Editing a nanobody against a Taylorella asinigenitalis uroporphyrinogen III synthase domain protein

The starting design is a 121-residue nanobody that lays its CDR3 loop alongside a strand of its target, a tetrapyrrole biosynthesis uroporphyrinogen III synthase domain-containing protein from Taylorella asinigenitalis. All structures and outcomes here are model predictions, untested by experiment.

Target sequence: MPALKIMPLIPPQDILSLDLISSLQYIFFVSKNAVAIFFKNFEKYAKALPTQIKFLCVGPGTASEIRKYSAADAEIIFPENDVHDSYSLYLKIHKLVRPNSKILIVKGEGGREFFKTAMSKDGHEIYELEIYKRLSKDYSGQEMLIFSNLDSQDDLAILFTSPDGIRGLMPQLEKYCEPELLKRTLYLILHENHRDLLPNKKCEIVSLEANIIHAKLASIFEPMKYNIKH

Starting nanobody: QVQLQESGGGLVQPGGSLRLSCAASGFTFDDYTDYWVRQAPEKGLEWVSTIEGNGGTTYYADSVKGRFTVSRDNAKNTLYLQMNSLKPEDAAQYYCAKLIYLSGGTSLYYRGQGTQVTVSS

Modelled complex:
Amino acid sequence: MPALKIMPLIPPQDILSLDLISSLQYIFFVSKNAVAIFFKNFEKYAKALPTQIKFLCVGPGTASEIRKYSAADAEIIFPENDVHDSYSLYLKIHKLVRPNSKILIVKGEGGREFFKTAMSKDGHEIYELEIYKRLSKDYSGQEMLIFSNLDSQDDLAILFTSPDGIRGLMPQLEKYCEPELLKRTLYLILHENHRDLLPNKKCEIVSLEANIIHAKLASIFEPMKYNIKH
Amino acid sequence: QVQLQESGGGLVQPGGSLRLSCAASGFTFDDYTDYWVRQAPEKGLEWVSTIEGNGGTTYYADSVKGRFTVSRDNAKNTLYLQMNSLKPEDAAQYYCAKLIYLSGGTSLYYRGQGTQVTVSS
Repeated sequence: MPALKIMPLIPPQDILSLDLISSLQYIFFVSKNAVAIFFKNFEKYAKALPTQIKFLCVGPGTASEIRKYSAADAEIIFPENDVHDSYSLYLKIHKLVRPNSKILIVKGEGGREFFKTAMSKDGHEIYELEIYKRLSKDYSGQEMLIFSNLDSQDDLAILFTSPDGIRGLMPQLEKYCEPELLKRTLYLILHENHRDLLPNKKCEIVSLEANIIHAKLASIFEPMKYNIKH
Repeated sequence: QVQLQESGGGLVQPGGSLRLSCAASGFTFDDYTDYWVRQAPEKGLEWVSTIEGNGGTTYYADSVKGRFTVSRDNAKNTLYLQMNSLKPEDAAQYYCAKLIYLSGGTSLYYRGQGTQVTVSS
């Protein structure tokens, strides 16, 4: 089973006040990675947690990670069965949580909305902190730095040989790169079916025959040349 | 800061020679494929030559075989095109380009601003 790659996000500005953090009744860590990153990279928030904060997670692995950073008598609540998801957590706790509680969810970017929606419907105040993303492809931080070094005026084309490359790279580019660069970029794909993964982008379909690729790459810049206005 | 800078263009007589250079900055040389392309007036872009990063395998368009030689100096991060026996039809804006390989079969194609070659009759 291939291991998922985790890329920490750029540490946020102080987007949640320390007063809010100190007023929480529950903190829900969706994964081991959420625990490790929170306590290692968000120490100011970790130190602001109330001493009687209750920890929520979906399974014993994450609970074990929380125990590394929490007081020995800290309450850690998770489903004890083999189903380790947020629905099982909700079923365990929704009758036990005090009315109008303040709950922080520490999670990766995106993710499911079920727990937030259900607890909000039950009358709780739900806050989220997104502190990492999962990659469908192994793009290193050094590979991503190439894009941060590009001028917004550069002529750029990106060739994707698979839809997994698109799914892995594009969310990161959308988050971290200037929108004007991404609008000017030409995206090259191998199949018409992949066009749907690049909505509102300049796409062309190319073939990877060795003796033709060079001519195709040269001709592709003609559209970009005509689209660049001074 | 990634940059490609072409130089070495100019005016030359038919049968003459020029050497184009393309200085790269912000790149490593060991995972790139380098290209020379050109554009003549009233024509589209034309592929001229390729040199692969993994051992320097070279390829040439039929119109330039035997006359042009592509090479790379990794110590200087510089790509070269030696152009001999120049003909009027070789007059064009010459661009270097670099294909950067990323994980997952994804590639980034980056082109310089070009240098002008003029062949006077």

Residues are numbered sequentially along each chain, not by an antibody scheme. Binder G105, S107 and Y109 form backbone hydrogen bonds with target T161, L159 and A157, like a neighbouring strand in a sheet. Binder L102 and L108 meet the target helix that carries F147, while binder Y35 and L45 rest against the helical stretch from H214 to E222. Framework R111 forms a salt bridge with target D155. This design is the first lead, and each mutant is built from and compared with the current lead.

1. What does F29S do, given that this CDR1 phenylalanine has no lasting contact with the target? The mutant ranks better, and F29S is carried forward. S29 makes no lasting contact either, but the pose shifts and the backbone of binder G26 gains a hydrogen bond to target N149. The benefit is probably indirect, with the smaller side chain letting CDR1 settle differently.

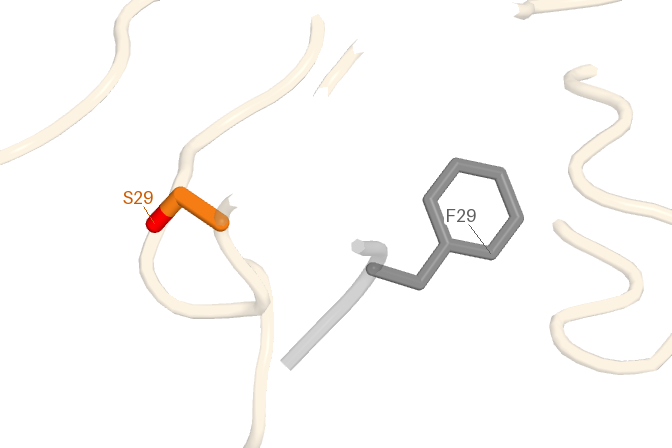
F29S with the old binder overlaid on the new pose, the old side chain gray and the new one orange; target residues, blue in close-ups, are too distant to appear here. These views use one predicted model apiece and draw its polar contacts as dashes; the description keeps to bonds found in a majority of the models.

2. G105 in CDR3 hydrogen-bonds through its backbone to target T161, so how does G105F fare? Predicted affinity falls steeply, and the nanobody can no longer be placed with confidence. Glycine fits tight spaces and adopts backbone angles that other residues resist, and either property may be needed where the loop meets the target strand.

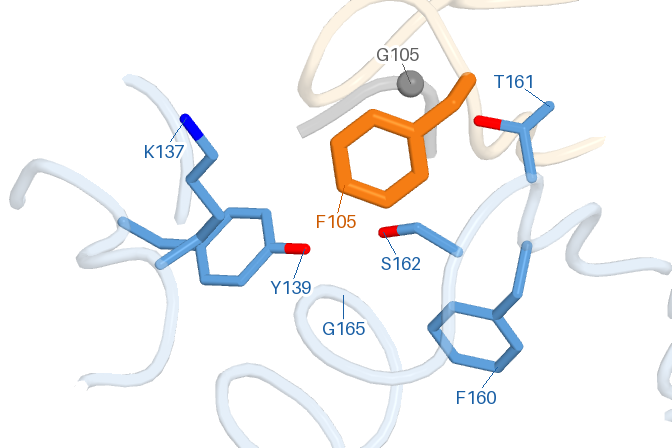
G105F overlaid on the earlier pose, near target Y139, F160, T161 and S162.

3. What follows from L108N, at a CDR3 leucine nestled among target I146, F147, L156 and I158? The edit is predicted to be severely damaging, and no reliable binding arrangement emerges. Those target residues make a hydrophobic pocket between helix and strand. Asparagine would probably fill it poorly and bury a polar amide without hydrogen-bond partners.

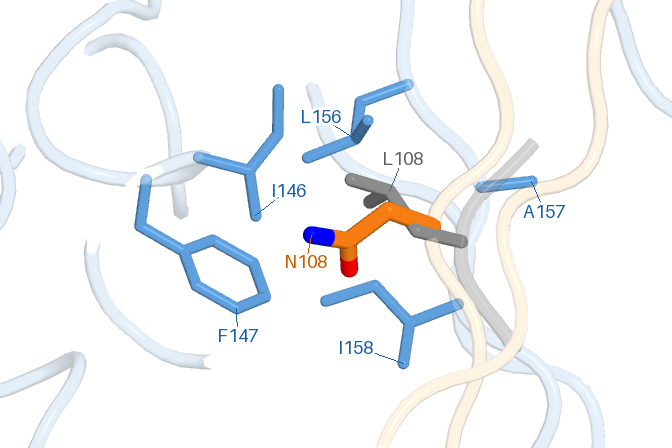
L108N overlaid on the earlier pose, among target I146, F147, L156 and I158.

4. How does G105S, a small polar substitution at the glycine bonded to target T161, compare with the current lead? It ranks far worse, and its position on the target is uncertain. Since serine and phenylalanine are both costly, ring bulk cannot be the whole explanation. The position seems to need glycine's backbone freedom or its lack of a side chain.

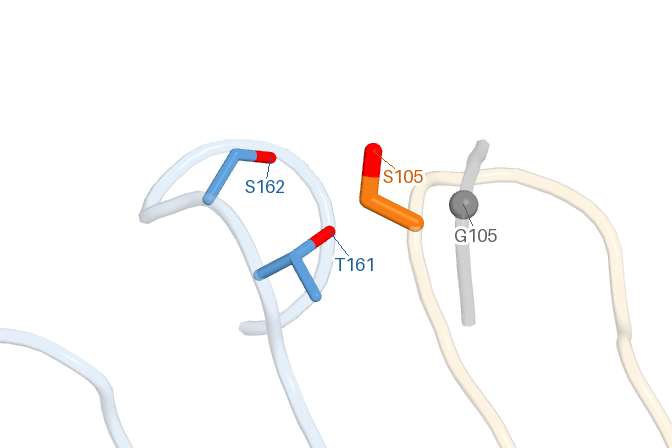
G105S beside target T161 and S162.

5. Y110 in CDR3 lies against target L150 and D154 and hydrogen-bonds to the latter; what is the effect of Y110D? The mutant is far inferior by the score and has no dependable pose. Aspartate removes the ring that covers L150 and would bring a negative charge close to D154, either of which could contribute.

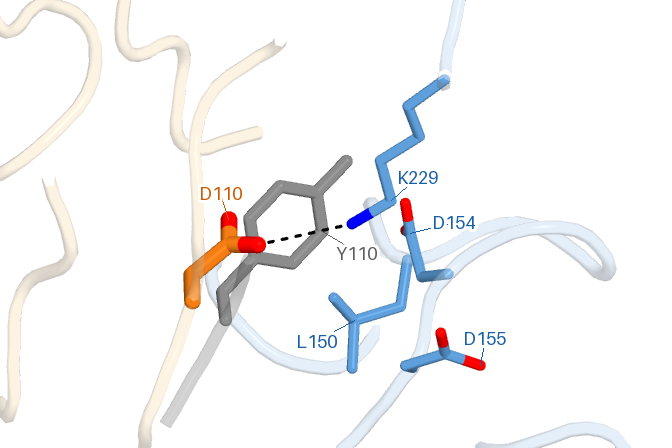
Y110D with target L150, D154, D155 and K229.

6. What happens with S107F, at a CDR3 serine whose backbone pairs with that of target L159? Predicted affinity falls sharply, and the model finds no convincing placement. Phenylalanine could in principle make the same backbone bond, so the old contact does not explain the result. Perhaps a broad, rigid ring is hard to accommodate beside the paired strands.

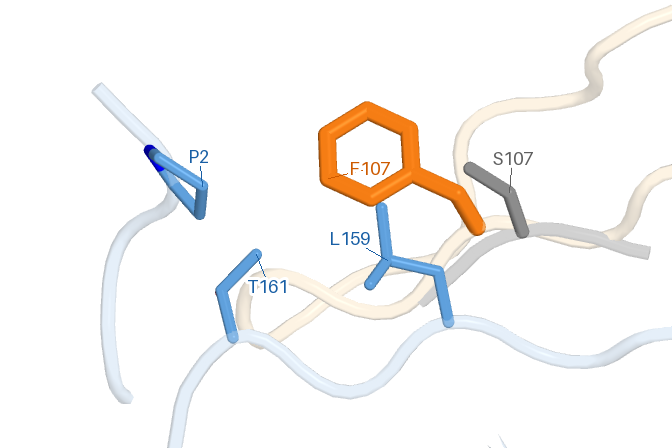
S107F with target P2, L159 and T161.

7. How does Y109L turn out, when this CDR3 tyrosine pairs with the backbone of target A157 and rests against A157 and F221? It ranks far below the current lead, with no trustworthy pose to inspect. Leucine is hydrophobic but shorter and branched, and it may be unable to reproduce the reach and flat surface that tyrosine offers F221.

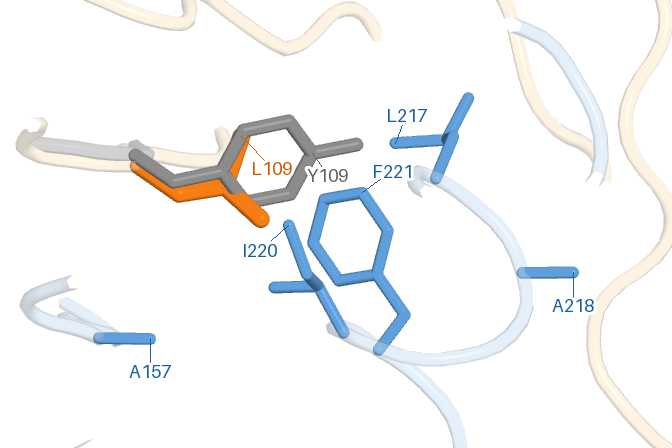
Y109L with target A157, L217, I220 and F221.

8. What about Y110F, which removes the hydroxyl from the tyrosine that touches target L150 and hydrogen-bonds to D154? The edit is predicted to be highly damaging, and the binding geometry becomes uncertain. Because the ring remains, the result points to the hydroxyl, probably as a donor to D154. Neither phenylalanine nor a charged aspartate can play that part.

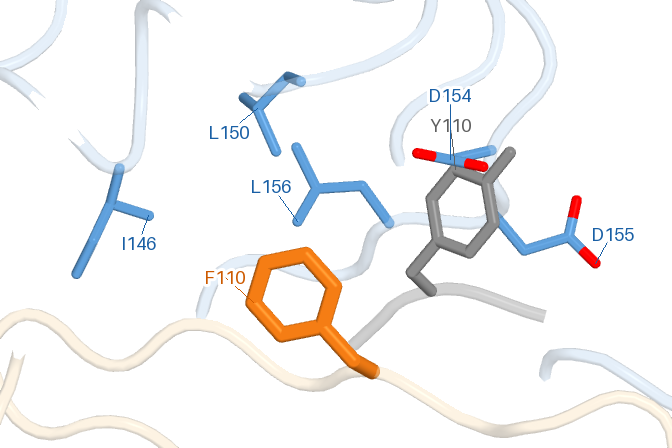
Y110F with target L150, D154, D155 and L156.

9. S103 in CDR3 touches target Y139, bonds through its backbone to Y139 and E143, and also hydrogen-bonds to E143 through its side chain; what does S103K do? The mutant is much inferior by the score and cannot be placed reliably. Lysine complements the charge of E143, but the site may depend on a short hydroxyl group holding the loop close.

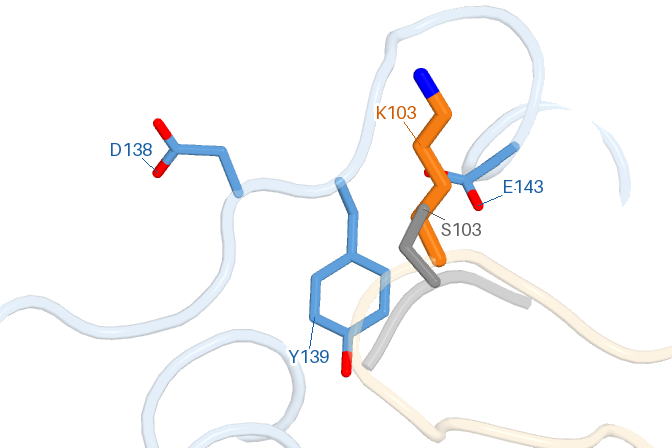
S103K overlaid on the earlier pose, with target D138, Y139 and E143.

10. What comes of G104F, at a CDR3 glycine that only grazes target K137, T161 and S162? Predicted affinity rises, and the current lead now carries F29S and G104F. F104 lies against target K137, D138, Y139, D164 and G165, and its backbone hydrogen-bonds to T161 and S162. The pose shifts, and binder Y35 regains contact with target H214. The ring probably covers surface that glycine leaves unused. Adjacent glycines can thus have very different roles, with room for a side chain at 104 and apparently none at 105.

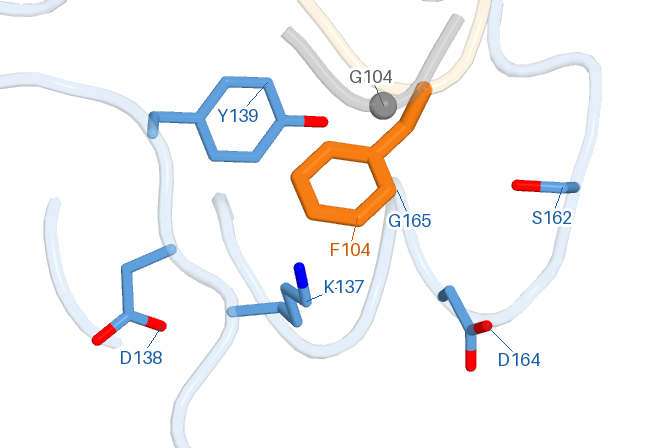
G104F with target K137, D138, Y139, S162, D164 and G165.

11. With F104 now next door, how does S103K fare at the serine that touches target Y139 and hydrogen-bonds to E143? It again ranks far worse. This time contacts can be read: K103 forms a salt bridge with E143, hydrogen-bonds to the backbone of target D138 and stays against Y139. However, the pose shifts, binder V2 loses target I146 and L150, and binder F27 loses I146. Making room for lysine seems to cost more across the interface than the salt bridge returns.

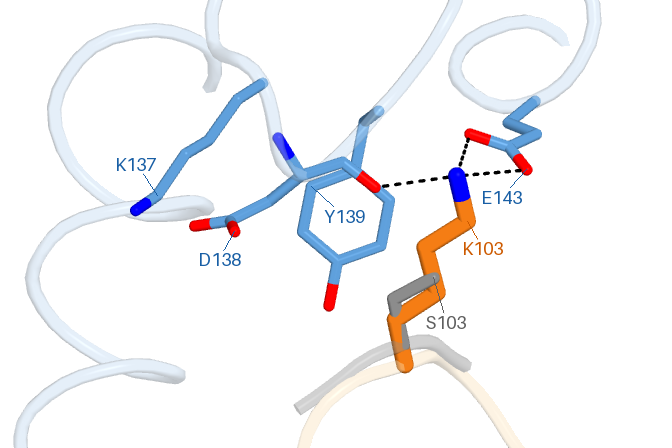
S103K with target K137, D138, Y139 and E143.

12. What does S103R do at the same serine, beside target Y139 and E143? The mutant is inferior by the score. R103 still touches Y139, but the hydrogen bonds to E143 are gone and no salt bridge replaces them. Together with the lysine results, this suggests that serine's compact hydrogen bonding suits the site better than a long, positive side chain.

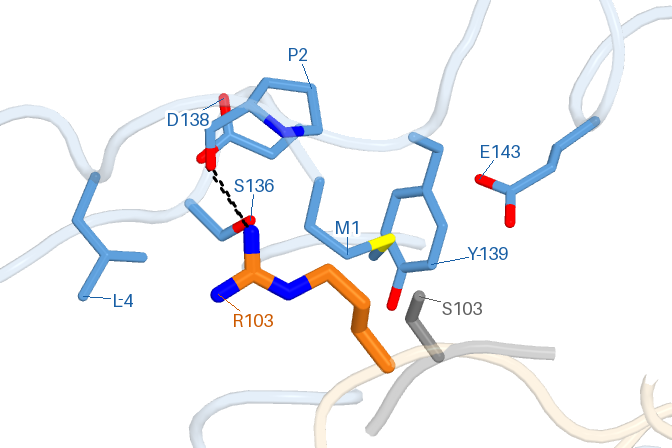
S103R with nearby target residues including S136, D138, Y139 and E143.

13. In the current lead, Y109 pairs with the backbone of target A157 and contacts A157, L217 and F221; what is the result of Y109K? Predicted affinity falls. The nanobody adopts a different pose, in which K109 pairs with the backbone of target D155, touches D155, L156, I220 and F221, and hydrogen-bonds to the backbone of I220. As with leucine, the likely loss is the aromatic ring, which may help keep the paired strands in register.

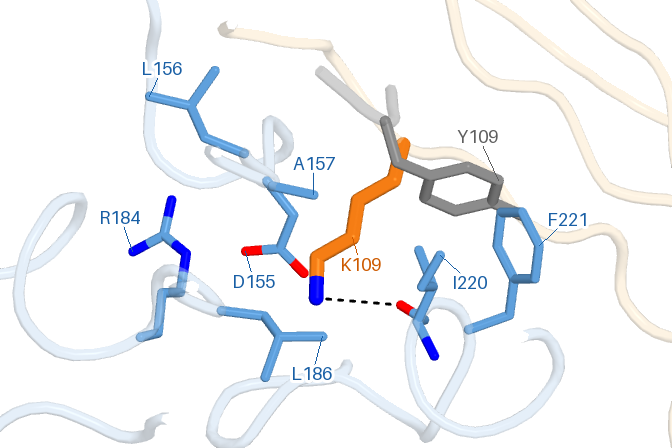
Y109K with target D155, L156, A157, I220 and F221.

14. How does F27T fare, at a CDR1 phenylalanine that leans on target I146? It is predicted to be very damaging, and no pose is well supported. That modest contact hardly explains so large an effect. F27 may also support the shape of CDR1, which a small, polar threonine could do less well.

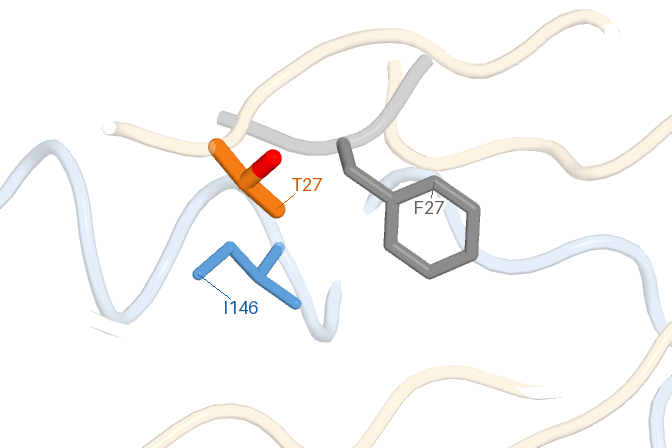
F27T beside target I146.

15. T106 in CDR3 hydrogen-bonds to target Y139 and sits against Y139 and F160, so what does T106N bring? The mutant ranks worse. N106 keeps the bond to Y139, touches target F160, G165 and L169, and bonds to the backbone of G165. The pose shifts, and binder Y109 gains a hydrogen bond to the backbone of target L217. Meanwhile, binder F27 and L102 lose touch with target I146 and Y139 respectively, and binder F104 loses its backbone bond to target T161. The new contacts apparently do not make up for those displaced.

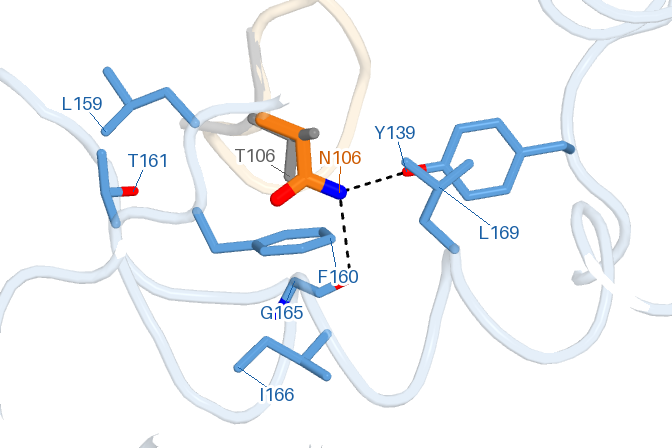
T106N with the old binder overlaid on the new pose, near target Y139, F160, G165 and L169.

16. What is the effect of S107R, at the serine paired with the backbone of target L159? The edit is predicted to be advantageous and is kept. R107 preserves the backbone bond and also lies against L159, although binder Y35 loses its contact with target H214. Arginine's flexible chain can probably follow the leucine surface while leaving its charged tip exposed, a fit that the rigid ring of S107F may be unable to make.

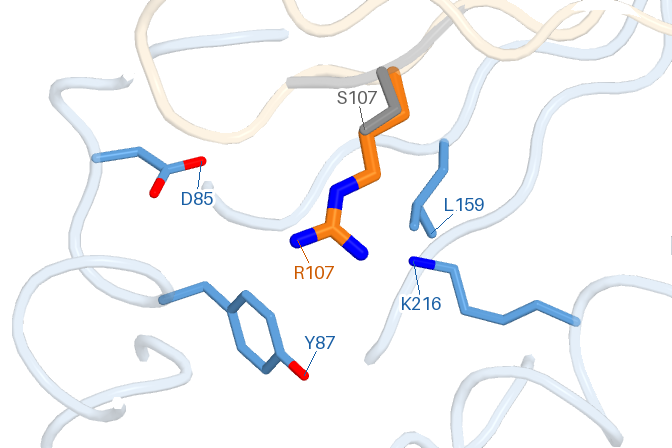
S107R with the old binder overlaid on the new pose, near target D85, Y87, L159 and K216.

The best design overall combines F29S, G104F and S107R. It ranks far better than the starting nanobody, and its interface is predicted with confidence.

Final nanobody: QVQLQESGGGLVQPGGSLRLSCAASGFTSDDYTDYWVRQAPEKGLEWVSTIEGNGGTTYYADSVKGRFTVSRDNAKNTLYLQMNSLKPEDAAQYYCAKLIYLSFGTRLYYRGQGTQVTVSS

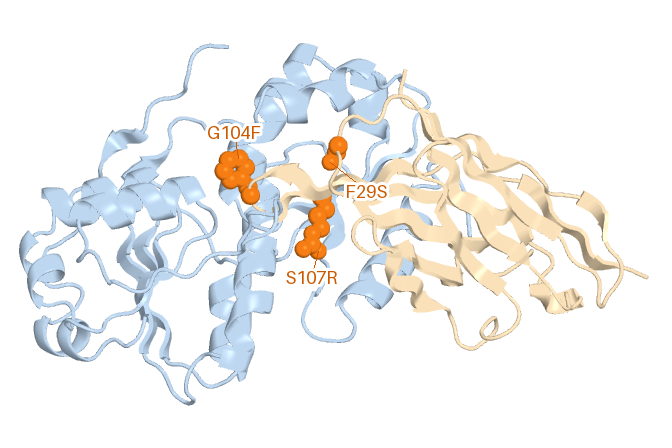
The whole final complex, with the target pale blue, the binder pale orange and the side chains that differ from the start shown as orange spheres.

Against this target, the predictions favor a binder that pairs backbone to backbone with the strand at D155 to L159, here through R107, Y109 and R111. Along that stretch they favor leucine at binder position 108 for the hydrophobic pocket, tyrosine at 109 against target F221, and tyrosine at 110 with its hydroxyl available to target D154. Near target Y139 and E143, they prefer small hydroxyl-bearing residues, serine at 103 and threonine at 106, with glycine retained at 105. Added bulk is favored as an aromatic ring at 104 and a flexible arginine at 107, while CDR1 does best with phenylalanine at 27 and serine at 29. Binder L45, L102 and R111 also contribute contacts, but their preferences are unexplored.

The predictions disfavor a side chain at binder position 105, long positive residues at 103, asparagine at 106 or 108, phenylalanine at 107, and loss of the ring at 27 or 109 or of the hydroxyl at 110. They also discourage adding a salt bridge or hydrogen bond at the expense of established packing elsewhere.